# Exploring a nanobody interface on an HNH nuclease domain protein

The surface this nanobody covers is built from short strands and the loops around them. It offers exposed backbone for hydrogen bonding and a patch of leucine, tyrosine and tryptophan side chains, bordered by charged residues. It belongs to our target, an HNH nuclease domain-containing protein from Mycobacteriales.

Target sequence: MTEIIIDGETVPLQMGRERRLFPAHLRKAIILRDETCIKCGAPPSHTQVHHIQHWTDDGNTDLDNGCLLCQRCHTQVHHHGWDILLGYDRHPWLIPPADIDPQRRALPAHNRRTMRLDDAA

Starting nanobody: QVQLVESGGGLVQAGGSLRLSCAASGFTLLPLLSYWYRQAPGKEREWVAAIGTNGSSTRYADSVKGRFTISRDNAKNTVYLQMNSLKPEDTAVYYCNVHDFGEDAQSYRYWGQGTQVTVSA

Predicted complex (target, then binder):
């Protein structure tokens, strides 16, 4: 998917390397996908959009490379060894550091955890 | 039935290269995330690399960064691990593992039988 309709207008989902900062239309699209901070569930007003692959590591400004994090969770990801990947489902997944899970098993983003991750498993 | 088959292992001298493959079959949809793990004799299985939907969604253990590259070919339903600058400490059985589509914990992870990599001094 390279475009979506936001507020009745078709807007691009990929900005490539032309802009480092996520423009408003990409932020809106990422809010529709993530709904909250992907780690703790803080509301979008407390979040910024962060690159999954960092800009300085040739990360693009695209829907597939942004995610919502509040400042506290961004600091924890950056300083405590969490990784973030986009799954084939086009959603972000959190990879805990090895001291939390030695097998570093991926956890769904918060909106998918609180929206009925399987309690019976 | 979902099956994962690793191949490409073998004996190689230190400094050499190998490319491992993990062919997947029996899936209705492509795996959400794919992983490589390894297990040396007498050691715990350790995480090596992960890949999501594309190359911007790759992550590596510190011990292999800059030497190993994970990739996927969705048309062939295959995940690769390119291993360069191999060291004797890379000697292990290498396993691929996948999270399938969906949120069912029982369907999250499928394992192959592994492929032996032996790096001689």

All structures and effects described here come from a predictive model and may not reflect real binding. Residues are numbered sequentially along each chain, without an antibody numbering scheme.

In the starting model, the binder's CDR1 loop lies against the target's Leu85, Tyr88, Asp89 and Trp93. CDR2 hydrogen-bonds to the backbone of target Leu86, and its Arg59 forms a salt bridge with target Asp83. From the binder's framework, Tyr37 and Trp47 meet the target's Gln103 and Arg104.

Each mutant is made from, and compared with, the current lead: the best design so far, beginning with the starting nanobody.

## E103D/A105N

Both substitutions sit in the binder's CDR3, where Glu103 grazes target Arg112 and Ala105 has no consistent partner. With this pair, predicted binding suffers badly.

The model can no longer place the nanobody with confidence. The sparse contacts of the original residues do not explain so large a loss.

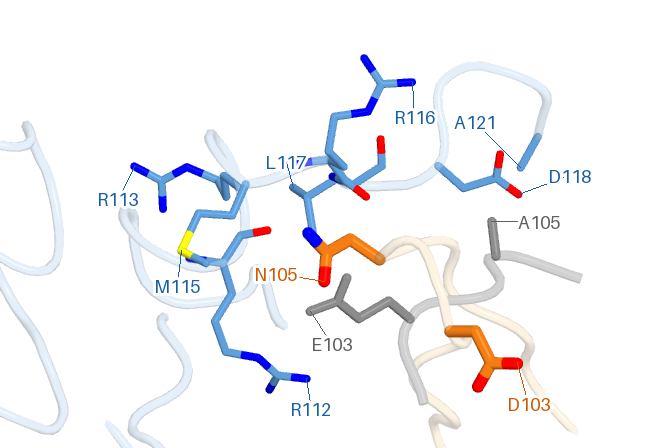
E103D/A105N laid onto the lead's pose near target Arg112, Arg116 and Asp118, with old side chains in gray, new ones in orange and target residues in blue. Dashes in these pictures mark polar contacts in a single prediction; the description keeps to bonds found in a majority of the models.

## T53P/R109K

Thr53 in CDR2 makes a backbone-to-backbone hydrogen bond with target Leu86 and rests against both Leu86 and Tyr88. Arg109 in CDR3 has no regular contact. If both substitutions are applied, binding is expected to go down sharply.

No reliable pose emerges. Proline lacks an amide hydrogen and restricts the backbone, so it may disrupt the pairing with the target, though R109K could also contribute.

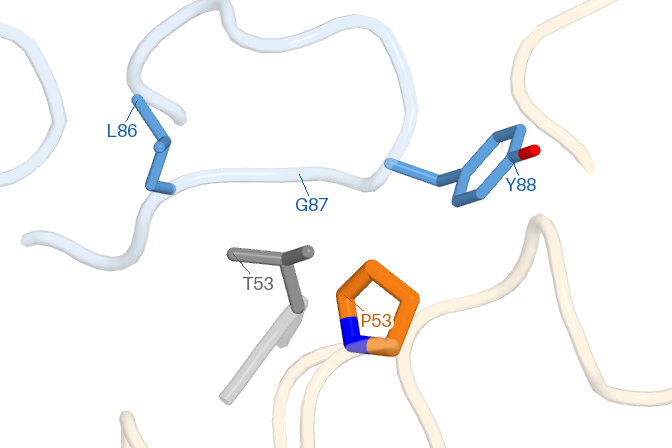
T53P beside target Leu86, Gly87 and Tyr88.

## L33R/Y35P

In CDR1, Leu33 lies against target Leu85 and Trp93, while Tyr35 hydrogen-bonds to the backbone of target Ala106. Predicted affinity following L33R/Y35P decreases steeply from that of the current lead.

The binder's placement becomes uncertain. Either change could be responsible, since arginine brings a charge to a hydrophobic patch and proline removes the tyrosine's hydrogen-bonding group.

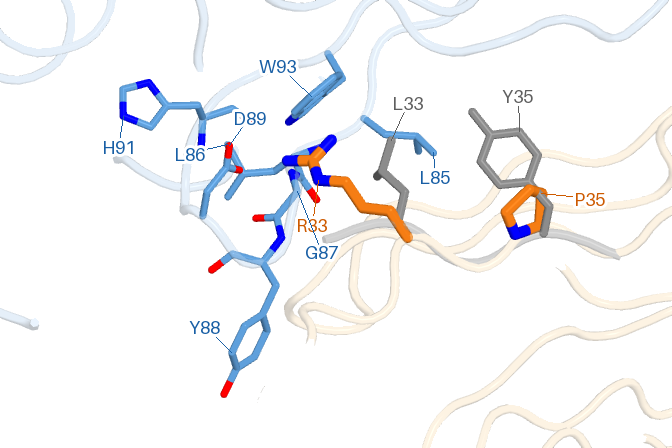
L33R/Y35P laid onto the lead's pose, with target Leu85, Tyr88 and Trp93.

## L33S

Here the binder's Leu33, the partner of target Leu85 and Trp93, changes alone to serine. Relative to the current lead, this greatly weakens the modelled association.

Again the model finds no convincing complex. Serine is probably too small and polar to cover those two side chains, which suggests that this position needs hydrophobic bulk.

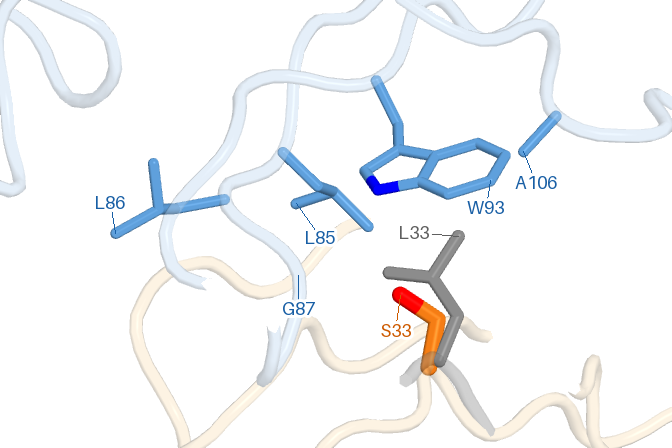
L33S laid onto the lead's pose, near target Leu85, Trp93 and Ala106.

## G52S/S56P

These CDR2 residues touch the target only lightly, Gly52 at target Leu85 and Leu86, and Ser56 at target Gln53. The mutant's predicted interaction loses much of its strength against the current lead.

There is no trustworthy pose to inspect. Replacing a glycine and introducing a proline both limit the shapes a loop can take, so either might distort CDR2.

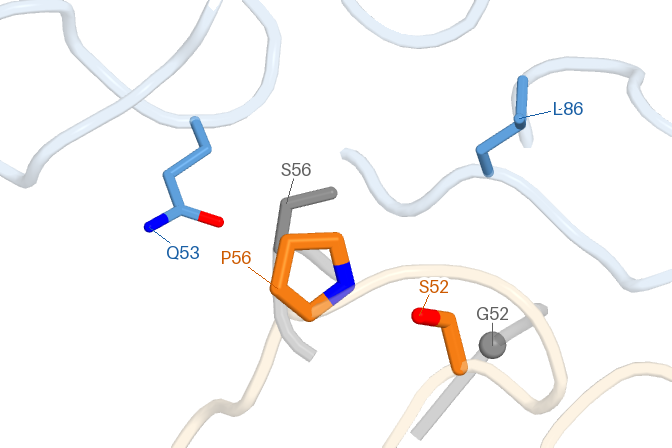
G52S/S56P with target Gln53 and Leu86.

## A105N

This mutant takes one substitution from the earlier CDR3 pair, replacing Ala105, which has no lasting contact with the target. With A105N in place, computed binding falls a long way.

The nanobody has no well-defined position. A105N is therefore enough to produce a loss like the pair's, leaving the effect of E103D unknown. The contacts offer no reason for this sensitivity.

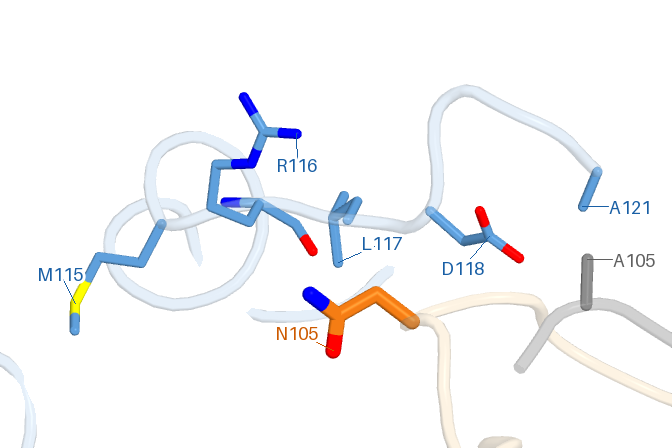
A105N laid onto the lead's pose, near target Met115, Arg116, Leu117 and Asp118.

## S57K

Ser57 in CDR2 hydrogen-bonds to the backbone of target Leu86. When it becomes lysine, predicted binding suffers severely.

The model cannot settle on a complex. The cause could be the missing hydroxyl, or the difficulty of fitting a long, charged side chain close to the target's strand.

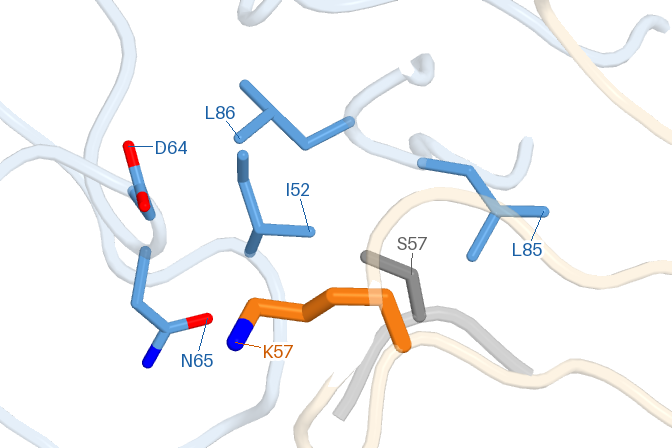
S57K among target Ile52, Asp64, Asn65, Leu85 and Leu86.

## G52A

The binder's Gly52, which brushes target Leu85 and Leu86, gains a methyl group. If this substitution is applied, binding is expected to drop steeply.

No dependable pose remains. Together with G52S/S56P, this suggests that the position either has no room for a side chain or needs a backbone shape that favors glycine.

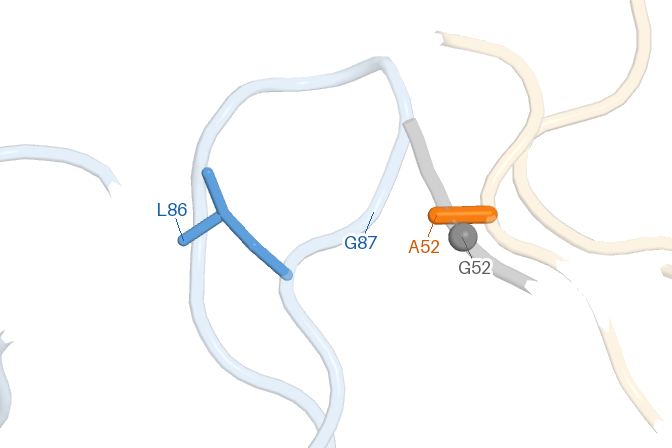
G52A next to target Leu86 and Gly87.

## S57A

Alanine removes the hydroxyl with which the binder's Ser57 bonds to the backbone of target Leu86. Predicted affinity is roughly maintained, and the starting design remains the current lead.

Ala57 makes only glancing contact with target Ile52, Gln53 and Leu85. The hydrogen bond appears dispensable, so lysine's problem is more likely its size or charge.

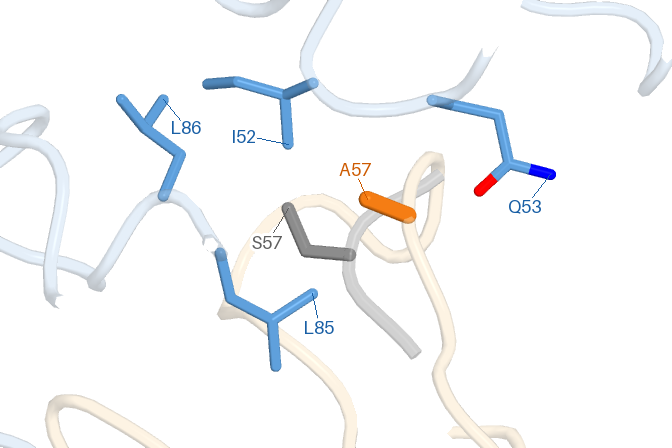
S57A with target Ile52, Gln53, Leu85 and Leu86.

## L32I

Leu32 in CDR1 pairs its backbone with that of target Tyr88 and leans on target Tyr88, Asp89 and Trp93. Relative to the current lead, L32I strengthens the predicted association, and this mutant becomes the new lead.

Ile32 keeps the backbone bond and the packing against Asp89 and Trp93, but the pose shifts. In CDR3, His99 now meets target Leu117, Phe101 meets target Asp89, and Ser107 forms a backbone hydrogen bond with target Asp118. Isoleucine branches closer to the backbone than leucine does, and the gain may come from how that shape reseats the whole binder.

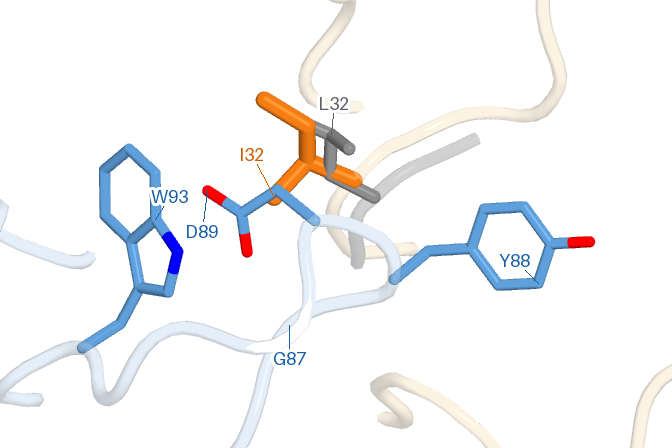
L32I against target Gly87, Tyr88, Asp89 and Trp93.

## S57T

In the lead carrying L32I, the binder's Ser57 only skims target Leu85 and Leu86. The modelled interaction of the S57T mutant loses strength against that lead, so serine stays.

Thr57 presses against target Leu85, but closer contact is not necessarily a better fit. With alanine tolerated and both threonine and lysine disfavored, this site seems to prefer a very small residue.

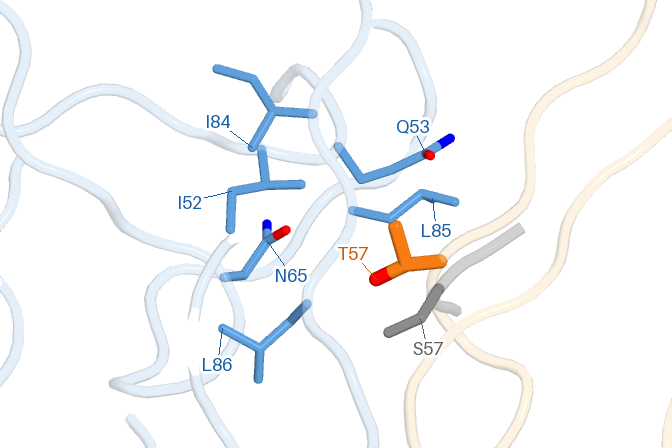
S57T near target Ile52, Gln53, Leu85 and Leu86.

## L33I/H99P

The binder's Leu33 contacts target Leu85 and Trp93, and His99 in CDR3 contacts target Trp93 and Leu117. With both substitutions in place, predicted binding stays about level, and the pair is not carried forward.

Ile33 keeps both of leucine's partners, while Pro99 has no consistent contact. Elsewhere, the binder's Thr53, Phe101 and Ser107 lose their respective links to target Gly87, Asp89 and Asp118. Those contacts may count for little, or the two substitutions may offset each other.

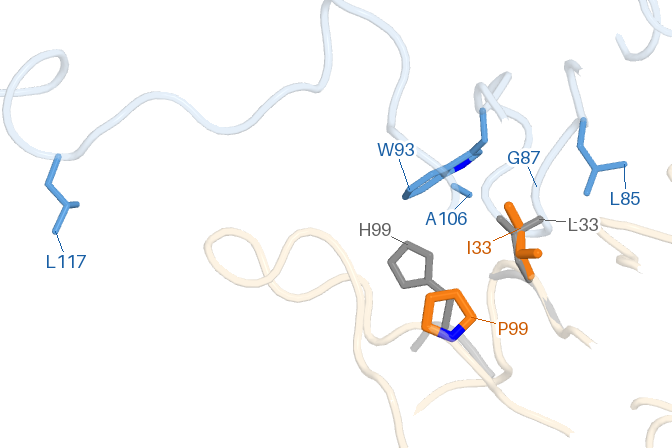
L33I/H99P with target Leu85, Trp93 and Leu117.

## A50W

Ala50 in CDR2 sits just within reach of target Leu85 and Ile95. On changing it to tryptophan, predicted binding suffers heavily.

The model loses confidence in the pose. Although the neighboring target residues are hydrophobic, the space between the proteins is probably too tight for an indole ring.

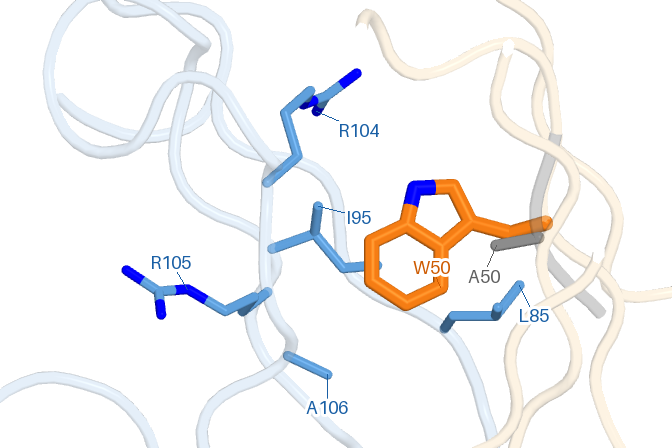
A50W beside target Leu85, Ile95 and Arg104.

## T53Y/R109E

The binder's Thr53 bonds to the backbone of target Leu86 and lies along Leu86, Gly87 and Tyr88. In the current lead, the binder's Arg109 is also engaged. It forms a salt bridge with target Asp119, makes backbone bonds with target Asp118 and Ala120, and sits against the like-charged target Arg105. If T53Y/R109E is applied, binding is expected to go down substantially.

Tyr53 keeps the backbone bond and touches target Leu86, Tyr88 and Arg90, but Glu109 has no stable partner. Elsewhere in CDR3, His99 leaves target Trp93 and Leu117, and Phe101 trades target Asp89 for Trp93. The charge reversal may push CDR3 away from the target's aspartates, though a cost from the bulky tyrosine cannot be excluded.

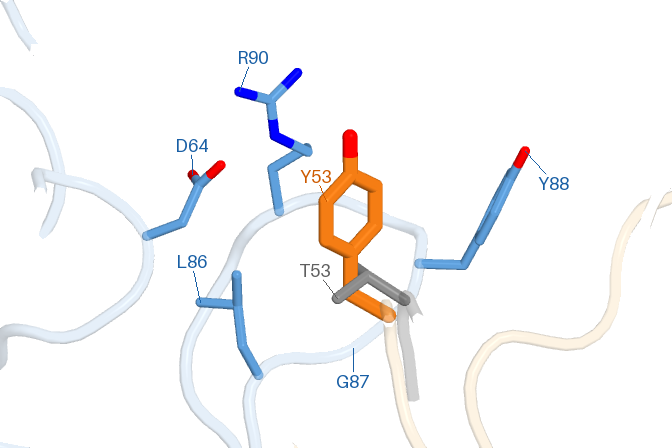
T53Y with target Leu86, Tyr88 and Arg90.

## L33F/G102H

Leu33 in CDR1 rests on target Leu85 and Trp93, whereas Gly102 in CDR3 has no regular partner. Computed affinity following L33F/G102H is about the same as the current lead's, so the lead is unchanged.

Phe33 keeps both contacts and also reaches target Leu86, Gly87 and Ala106, while His102 remains unengaged. The binder's Thr53, His99 and Ser107 lose their respective links to target Gly87, Leu117 and Asp118. A larger hydrophobic residue seems to fit at position 33, with its added packing perhaps balanced by those losses.

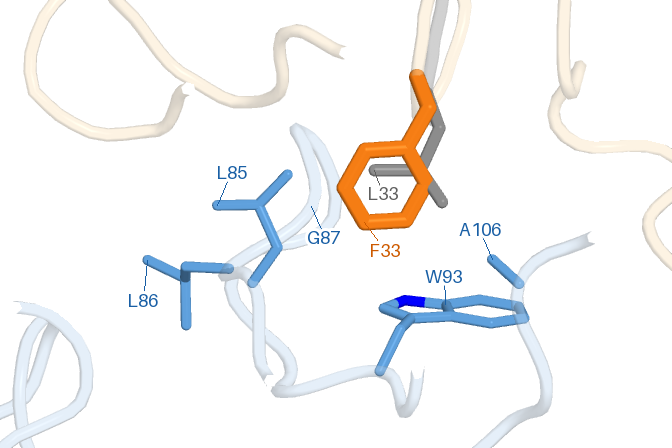
L33F among target Leu85, Leu86, Gly87, Trp93 and Ala106.

## L33I/T53I

Isoleucine replaces two binder residues: Leu33, which touches target Leu85 and Trp93, and Thr53, which runs along target Leu86, Gly87 and Tyr88. Relative to the current lead, the pair strengthens the predicted association, and both substitutions are carried forward alongside L32I.

Ile53 preserves the backbone bond to target Leu86 and packs against Leu86, Tyr88 and Arg90, while Ile33 rests on target Trp93. In CDR3, Tyr108 moves from target Asp118 to Arg105, and His99 and Ser107 let go of target Leu117 and Asp118.

Isoleucine keeps threonine's branched shape while adding nonpolar surface, which plausibly suits the neighboring leucine and tyrosine. Neither substitution is tested alone, however, so the credit belongs to the pair.

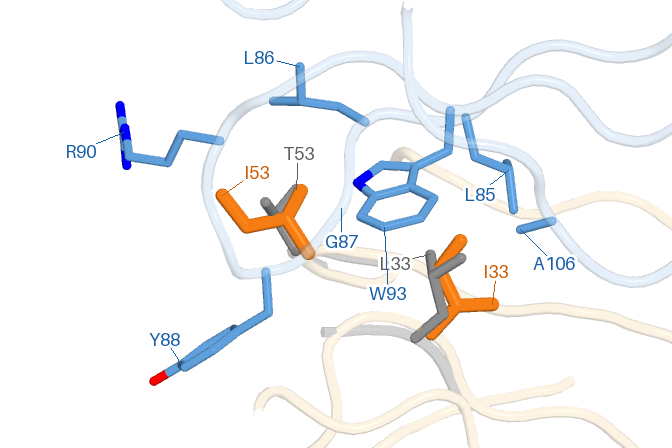
L33I/T53I with target Leu85, Leu86, Tyr88, Arg90 and Trp93.

## F101Y

Phe101 in CDR3 now lies against target Tyr88 and Asp89. The predicted interaction of the F101Y mutant keeps roughly the strength of the current lead, and phenylalanine is retained.

Tyr101 still packs against target Asp89 and adds a hydrogen bond to its backbone, but no longer rests on Tyr88. The new bond may only repay the lost packing and the cost of taking a hydroxyl out of water.

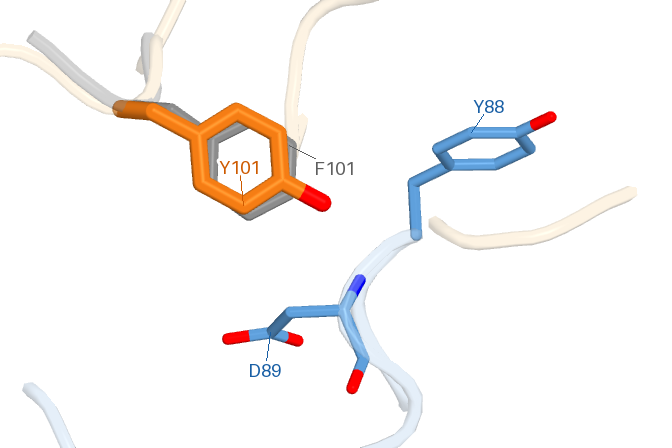
F101Y beside target Tyr88 and Asp89.

## Y35W

Tyr35 in CDR1 hydrogen-bonds to the backbone of target Ala106. With tryptophan in its place, predicted binding falls sharply, so the lead keeps tyrosine.

Trp35 touches Ala106 without making the hydrogen bond. Target Leu85 also gains contact with the binder's Ile33 and loses it with Arg59. The larger ring probably cannot replace a well-placed hydroxyl, and it may disturb its neighbors too.

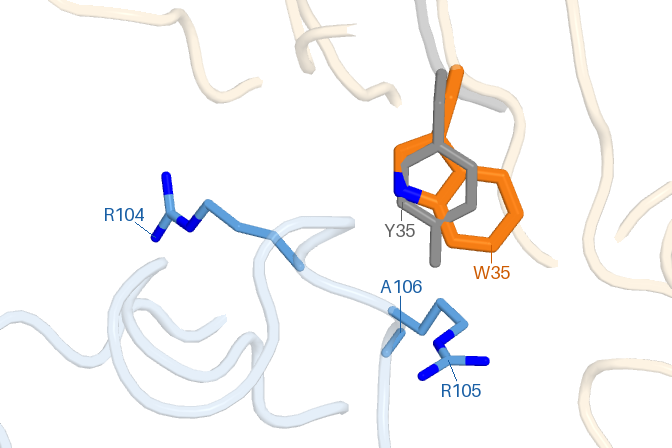
Y35W near target Arg104, Arg105 and Ala106.

## The resulting design: L32I/L33I/T53I

The best design overall carries three new isoleucines. It is predicted to bind far better than the starting nanobody, and its interface is modelled with confidence.

Final sequence: QVQLVESGGGLVQAGGSLRLSCAASGFTLLPIISYWYRQAPGKEREWVAAIGINGSSTRYADSVKGRFTISRDNAKNTVYLQMNSLKPEDTAVYYCNVHDFGEDAQSYRYWGQGTQVTVSA

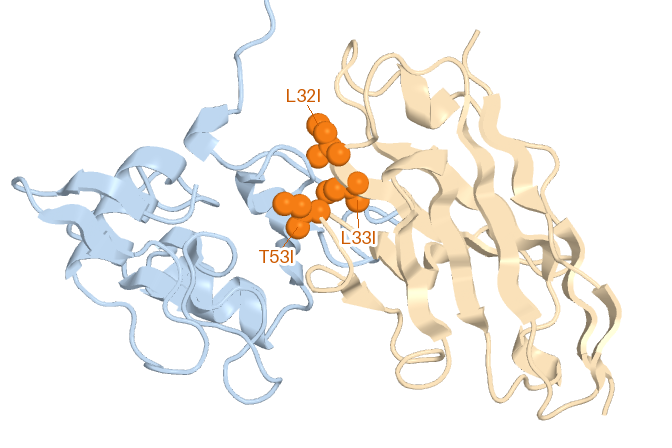
The whole final complex, with the target in pale blue, the binder in pale orange and the side chains of L32I/L33I/T53I as orange spheres.

## What this target wants from a binder

The predictions favor backbone hydrogen bonds surrounded by hydrophobic packing. The binder's Ile32 and Ile53 pair with the backbones of target Tyr88 and Leu86, while Ile32, Ile33 and His99 gather around target Trp93. Isoleucine is preferred to leucine at binder position 32, and is favored at 33 and 53 as a pair. Position 33 appears to accept leucine, isoleucine or phenylalanine, but not serine.

Around this core, the predictions favor keeping the binder's Tyr35 for its bond to target Ala106. CDR2 does best with small residues where it approaches the target: alanine at 50, glycine at 52, and serine or alanine at 57. Position 101 takes phenylalanine or tyrosine. The binder's Tyr37, Trp47 and Arg59 make contacts in both the starting and final models, though no substitution tests their importance.

The changes to avoid are extra bulk at those small CDR2 sites, tryptophan at 35 and asparagine at 105. Proline at 35, 53 or 56, arginine at 33 and glutamate at 109 are also suspect, although each appears only in a double mutant. Above all, the predictions favor a close fit along the target's strand, and added contacts or hydrogen bonds do not reliably improve on it.